The target is a bacterial tRNA-specific adenosine deaminase.

Target sequence: MSFAIPEPPGLSHEYWMSQAMTLAAAAGEFGEVPVGAVIVDSQGQVVSTGANRRQRDNDPTAHAEIIALRQAGQILGTWYLTECTLYVTLEPCPMCTGAILQARIKTLIYGTTDPKAGAMGTVINIPTSPAAFHRLEVIGGVLGEDCRAQLQGWFREHRQRAKEKFPQE

Starting minibinder: MSRAEELFERLFEVVADFIRLMPRERRRQFANEQIEEAEAQYGEDNPDLVRRFKRRIREALAAQ

Structure prediction before any mutation:
Amino acid sequence: MSFAIPEPPGLSHEYWMSQAMTLAAAAGEFGEVPVGAVIVDSQGQVVSTGANRRQRDNDPTAHAEIIALRQAGQILGTWYLTECTLYVTLEPCPMCTGAILQARIKTLIYGTTDPKAGAMGTVINIPTSPAAFHRLEVIGGVLGEDCRAQLQGWFREHRQRAKEKFPQE
Amino acid sequence: MSRAEELFERLFEVVADFIRLMPRERRRQFANEQIEEAEAQYGEDNPDLVRRFKRRIREALAAQ
């Protein structure tokens, strides 16, 4: 690209992560762990979205990232997403990191770390491992505190609902 | 405004922005997927809100 049209104002990493957070909020309101994702192409245009829907689909693999990647393949007519950036509110787990690598995503941008399963450097670092056959740029912490608060708030509320349904002695 | 009404309004704003931010050939499929998702996820519990959401998305698509 020898010359690019300037991107419109307000289309920062924070803008895209904020939109992913709204998708996450919708999933959370209706019983899913609130994780949201957006895929954007090299022209700054939206390709696809995803949000957790494991409960809706009875599908343990229906993470936000997987939903967004599958939709992107359908919309673009290719599995090869080399010029795309994926925004996700929570650091990808090993399954999703593998899928992101298989899709040849150029840049992965995440909000908050996952202390249980984060595979972009928190628990394990798959992108820098010998298993990473594709170079993935990784940026974390975009709206990280907001993403963490959203997720922690949802789990706190969900714990209270579980206690009301199955009281402890 | 109810909590569900606020959520649908925010979600519509994201979808409308994304329709503007994608090339025309992607817009119809994306809009249709959002409509199907809303019906599948929310249609039984919030039929009037889903009906309004679907209508507004179709209007946003037609305005492009």

All structures and binding effects described here are predicted by computation, and none has been measured.

## Round 1: E37K + A40F

E37K + A40F is predicted to be neutral, so the starting design stays. Binder Glu37 forms a salt bridge with target Arg53, whereas lysine hydrogen-bonds to target Gln71 and the Thr49 backbone. Binder Phe40 reaches target Asp57 and makes a backbone hydrogen bond to Arg56, which alanine only grazes. The new contacts may offset the lost charge pair.

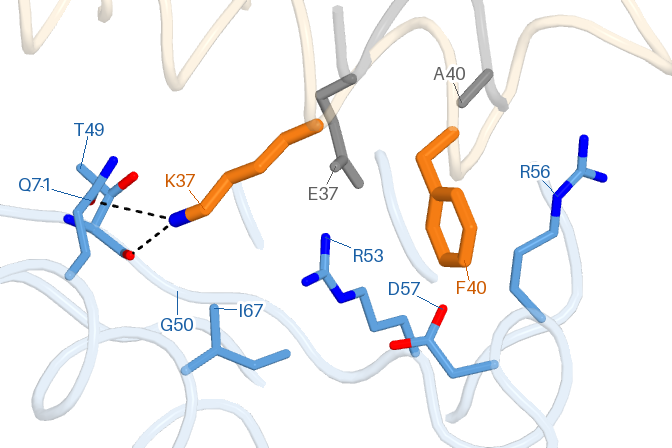
E37K + A40F, with old side chains in gray, new ones in orange and target residues, including Thr49, Arg53, Asp57 and Gln71, in blue. Dashes in these pictures mark polar contacts in a single prediction; the text follows the consensus of the predictions, so the two can differ.

## Round 2: E33A

E33A is predicted to strengthen binding and is carried forward. On the binder's second helix, alanine gives up glutamate's hydrogen bond to target Gln71 but still rests against that residue, and binder Phe30 gains contact with target Ser48. A small side chain may let the helix settle without the cost of partly burying a charge.

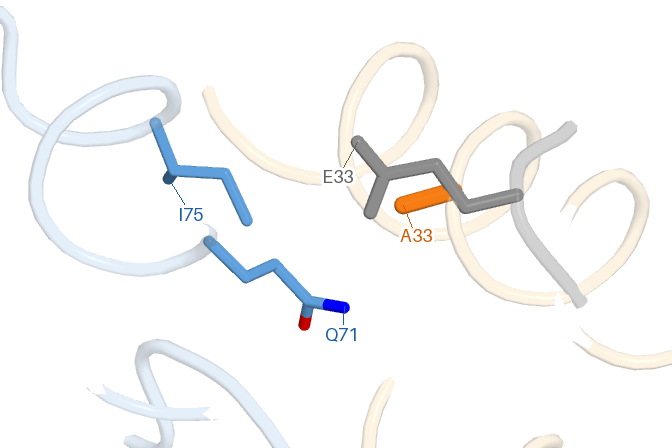
E33A beside target Gln71 and Ile75.

## Round 3: P23L + R26T

With P23L + R26T, computed binding goes down, and neither substitution is kept. Leucine in the binder's loop touches target Gln45, as proline does. Binder Thr26 retains contact with target Ile75 but loses arginine's salt bridge to Asp41 and hydrogen bond to the Val46 backbone. Those losses are the likelier cause, though removing proline may also loosen the loop.

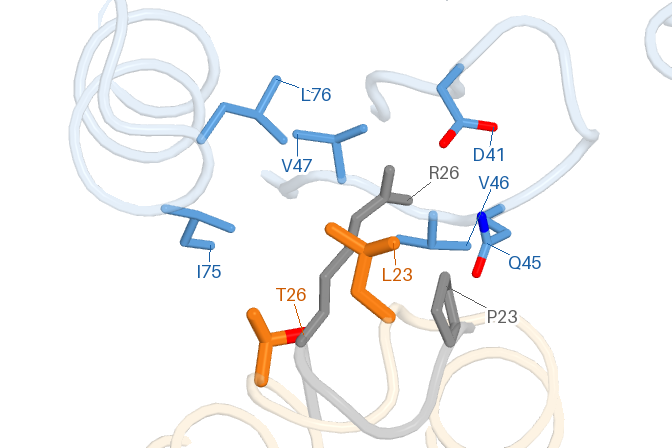
P23L + R26T near target Asp41, Gln45, Val46 and Ile75.

## Round 4: L7I + Q41M

L7I + Q41M improves the modelled interface, giving the best design so far. On the binder's first helix, Ile7 adds target Ala26 to its contacts with Ala25 and Glu29. Binder Met41 trades a hydrogen bond to the target's Asn52 backbone for contact with Ala27, while staying against Arg53. Both plausibly cover the target's alanine-rich patch better, and their contributions cannot be separated.

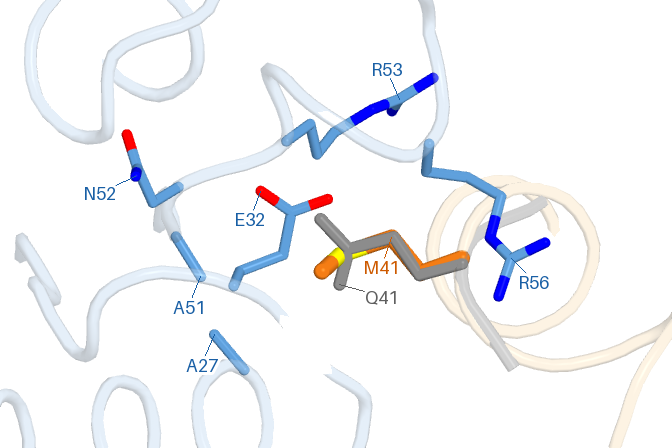
Q41M among target Ala27, Asn52, Arg53 and Arg56.

## Round 5: M22L + N46Y

M22L + N46Y leaves computed binding about where it is and is not adopted. Both binder loop positions keep their partners, with Leu22 against target Val46 and Tyr46 against target Phe30. Contacts gained and lost elsewhere appear to cancel.

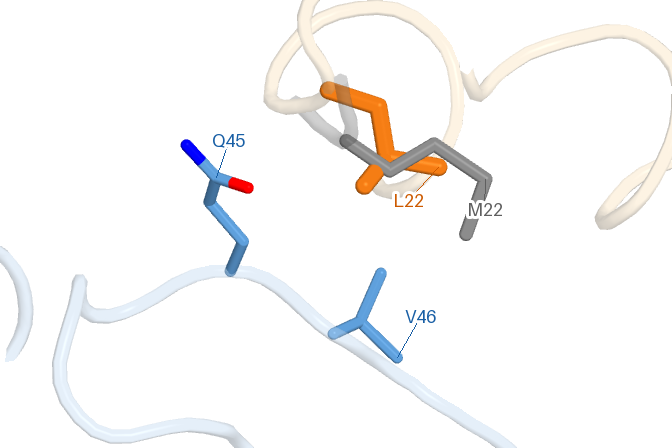
M22L next to target Gln45 and Val46.

## Round 6: E37H + A40F

E37H + A40F is predicted to weaken binding and is dropped. Binder His37 offers target Arg53 a hydrogen bond in place of a salt bridge. Binder Phe40 lies against target Arg53, Arg56 and Asp57, but binder Met41 loses target Ala27. The added aromatic surface apparently fails to repay these losses.

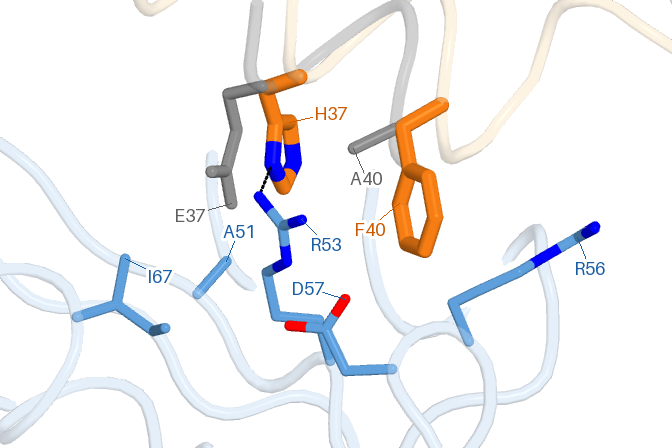
E37H + A40F with target Arg53, Arg56 and Asp57.

## Round 7: F18M + F30L

The design with F18M + F30L is predicted to bind far more weakly, so both binder phenylalanines stay. Binder Phe18 sits among target Trp16, Gln19, Val38, Val46 and Thr49, and methionine misses Trp16. Binder Phe30 covers target Ser48, Thr49 and Ile75, whereas leucine hardly reaches the target. Hydrophobicity alone seems insufficient, and at least one site probably needs a broad ring.

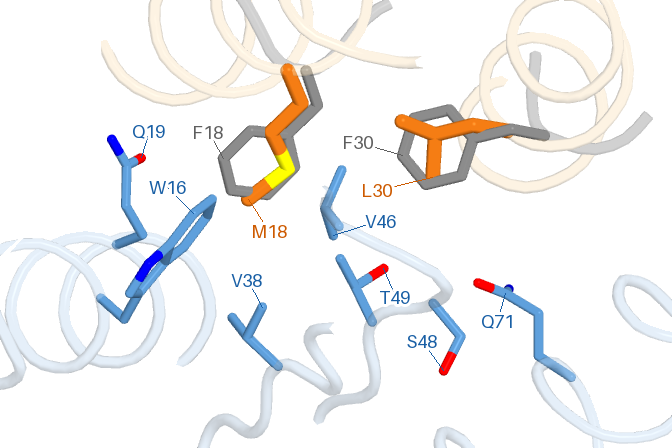
F18M + F30L amid target Trp16, Val38, Val46, Ser48 and Thr49.

## Round 8: L21F + E37K

After L21F + E37K, computed binding falls steeply, and the pair is discarded. Binder Lys37 again abandons target Arg53 and hydrogen-bonds to Thr49. Binder Phe21 loses leucine's faint contacts with target Leu11 and Tyr15. Since E37K is part of a neutral pair in round 1, charge reversal alone may not account for the drop, and the contacts leave its size unexplained.

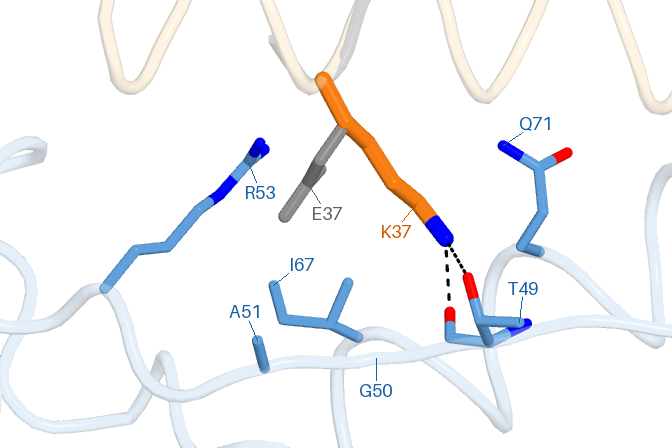
E37K near target Thr49, Arg53 and Gln71.

## Round 9: R10H + R26Y

R10H + R26Y is predicted to be strongly deleterious and is not kept. Binder position 10 only brushes target Thr22 with either side chain. Binder Tyr26 lies against target Ile75 and Leu76 but forfeits the Asp41 salt bridge and the hydrogen bond to the Val46 backbone. Together with round 3, this suggests that nonpolar contact cannot replace arginine's charged tip.

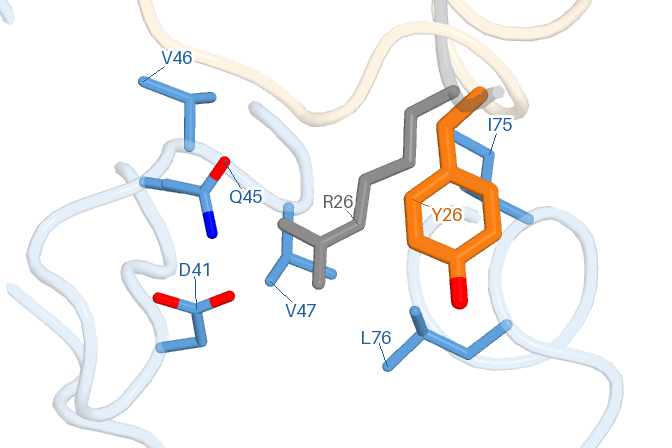
R26Y with target Asp41, Val46, Ile75 and Leu76.

## Round 10: L11I + E37W

With L11I + E37W, the modelled interface deteriorates, and the best design so far stands. Binder Ile11 keeps leucine's contact with target Ala26. Binder Trp37 leans on target Arg53 but cannot pair with its charge. That may explain the result, although a salt bridge from binder Arg3 to target Glu157 and some coverage of the alanine patch also disappear.

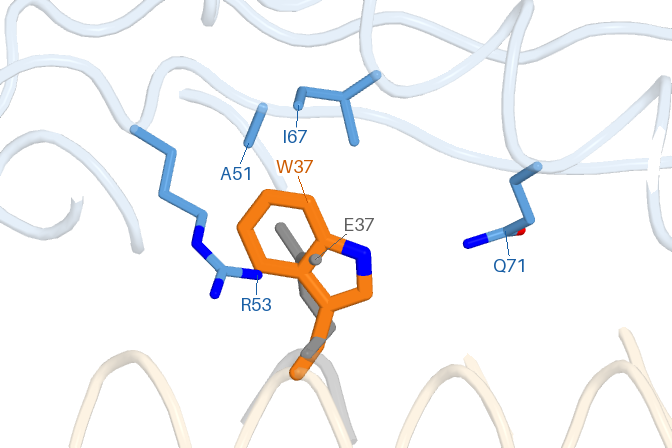
E37W beside target Ala51, Arg53, Ile67 and Gln71.

## Round 11: F8D + V14A

F8D + V14A is predicted to weaken binding greatly and is set aside. Binder Phe8 touches target Phe30, while aspartate finds no stable partner. Binder Ala14 scarcely reaches target Gln19 and Thr22, which valine rests against. Both substitutions strip nonpolar surface from the first helix, and aspartate is also a poor helix former, so either could be responsible.

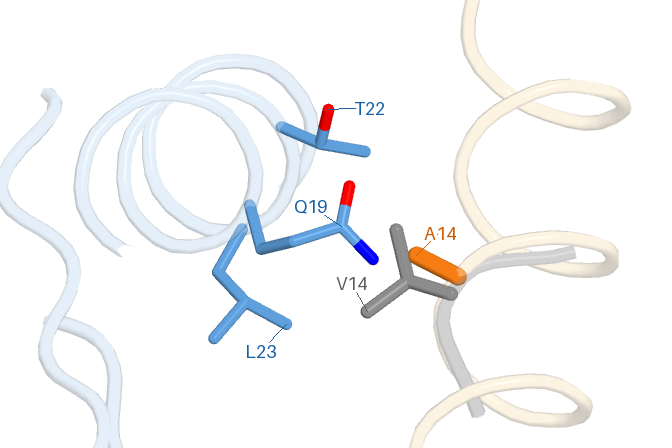
V14A facing target Gln19, Thr22 and Leu23.

## Round 12: E37D

E37D makes no appreciable difference to computed binding, and glutamate stays. The shorter binder Asp37 preserves the salt bridge with target Arg53 but no longer lies along its side chain. This single substitution suggests that reach matters little here as long as the charges still pair.

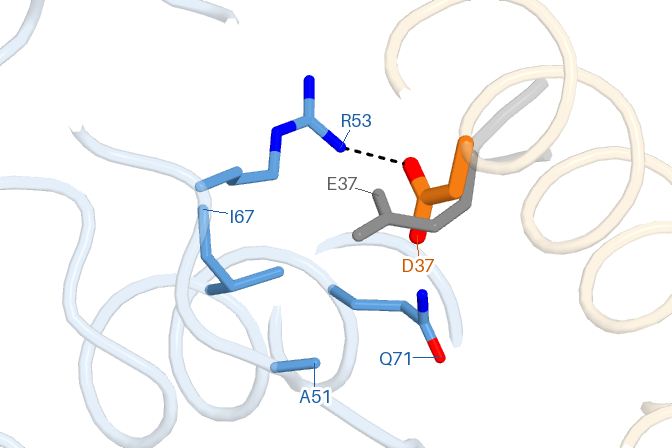
E37D near target Ala51 and Arg53.

## Round 13: L11P + Q34H

L11P + Q34H makes the modelled interface deteriorate sharply and is rejected. Binder Pro11 touches target Thr22 as well as Ala26, while binder His34 keeps a hydrogen bond to target Thr49 and loses the one to Gln71. Proline lacks the backbone amide hydrogen that a helix needs. A distorted first helix would fit the contacts lost by binder Arg3 and Ile7.

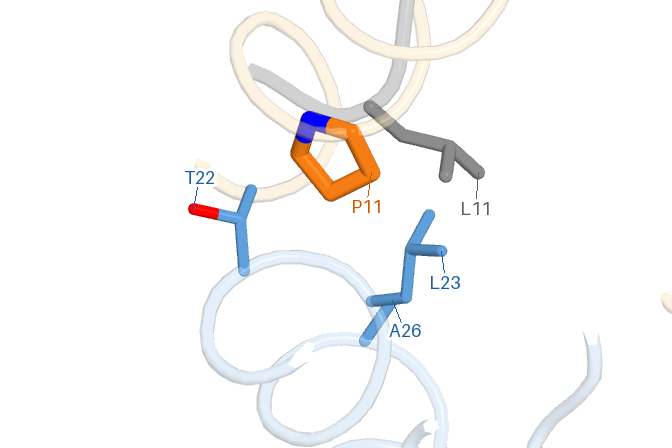
L11P opposite target Thr22, Leu23 and Ala26.

## Round 14: L21T + F30L

The L21T + F30L variant is predicted to bind much more weakly and is not carried forward. Binder position 21 has only marginal contacts before and after. Binder Leu30 again fails to cover target Ser48, Thr49 and Ile75. Two large losses now share F30L, which points to the missing ring, although neither round isolates it.

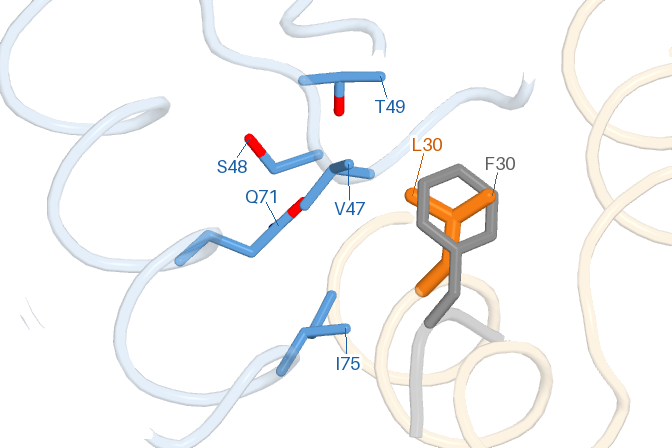
F30L with target Ser48, Thr49, Gln71 and Ile75.

## Round 15: A40S

On its own, A40S is predicted to be neutral, leaving the best design so far unchanged. Binder Ser40 hydrogen-bonds to target Arg53, which alanine only skims. Binder Met41 meanwhile loses target Ala27, perhaps cancelling the gain.

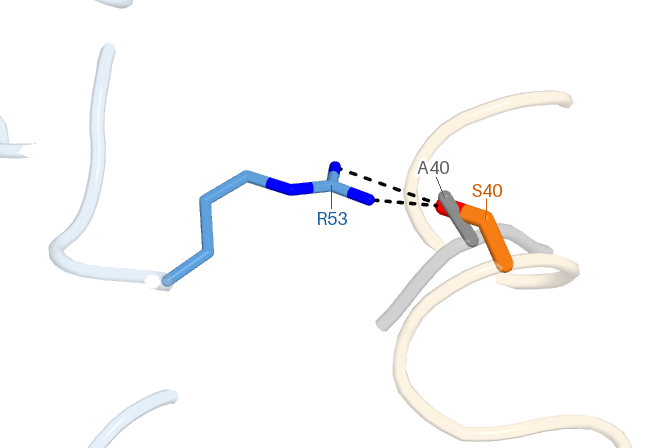
A40S beside target Arg53.

## Round 16: A40S + Y42M

With A40S + Y42M, computed binding goes up, and both substitutions are kept. Binder Ser40 hydrogen-bonds to target Arg53 and Arg56, and binder Glu36 gains a salt bridge to Arg53. Binder Met42 keeps tyrosine's contact with target Phe30 but releases Ala26, while binder Met41 leaves target Ala27 for Ala26 and Phe30. Since serine alone is neutral, the flexible Met42 may permit this rearrangement, with or without its help.

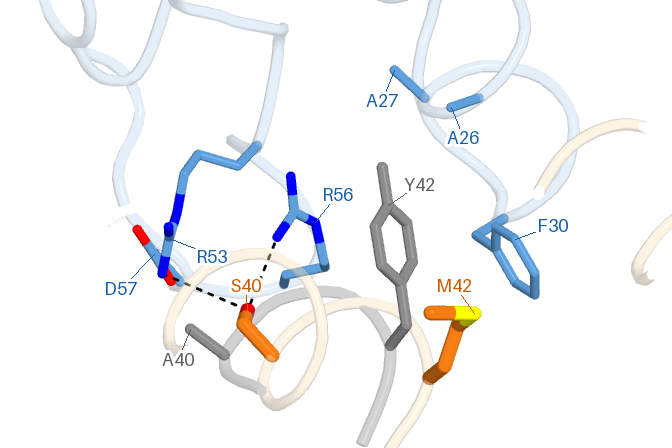
A40S + Y42M among target Ala26, Phe30, Arg53 and Arg56.

## Round 17: R10E + E37D

R10E + E37D is predicted to bind about as tightly as the best design so far and is not adopted. Binder position 10 still only grazes target Thr22, which may be why it tolerates a charge reversal. Binder Asp37 keeps the salt bridges to target Arg53 and Arg56 and adds a backbone hydrogen bond to the latter, while binder Glu36 loses its bridge.

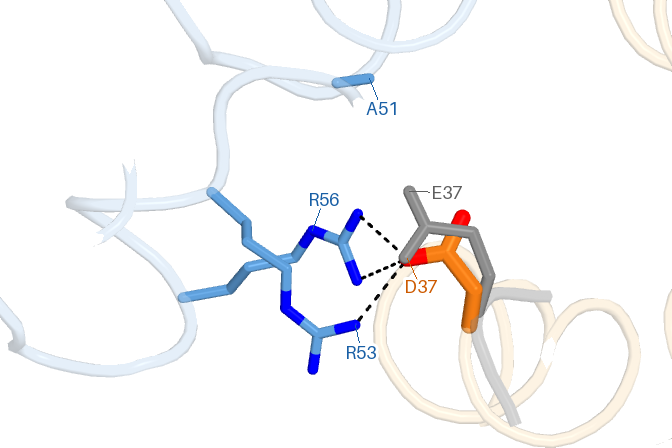
E37D with target Ala51, Arg53 and Arg56.

## What the target wants

The best design overall comes from round 16. It carries L7I + E33A + A40S + Q41M + Y42M and is predicted to bind far more tightly than the start, with a confidently modelled interface.

Final minibinder: MSRAEEIFERLFEVVADFIRLMPRERRRQFANAQIEEAESMMGEDNPDLVRRFKRRIREALAAQ

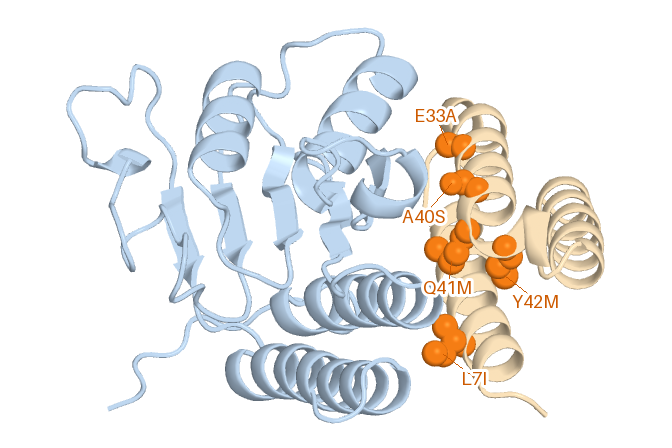
The final complex, with the target in pale blue, the binder in pale orange and side chains that differ from the start as orange spheres.

The predictions favor an aromatic center, with binder Phe18 among target Trp16, Val38 and Val46, and binder Phe30 over target Ser48, Thr49 and Ile75. Along the target helix from Gln19 to Phe30, they favor nonpolar side chains, supplied by binder Ile7, Leu11, Val14, Met41 and Met42. Opposite target Gln71, a small alanine at binder position 33 does better than glutamate.

Around these contacts, the models prefer complementary charge. Binder Arg26 pairs with target Asp41, and either acidic residue at binder position 37 pairs with target Arg53 and Arg56. Binder Ser40 hydrogen-bonds to the same arginines, though a predicted gain appears only alongside Y42M.

The predictions argue against shrinking binder positions 14, 18 or 30, replacing Arg26, or placing aspartate at 8 or proline at 11, and no variant lacking an acid at 37 comes out ahead. These cautions all come from paired substitutions, so each position's share remains an inference.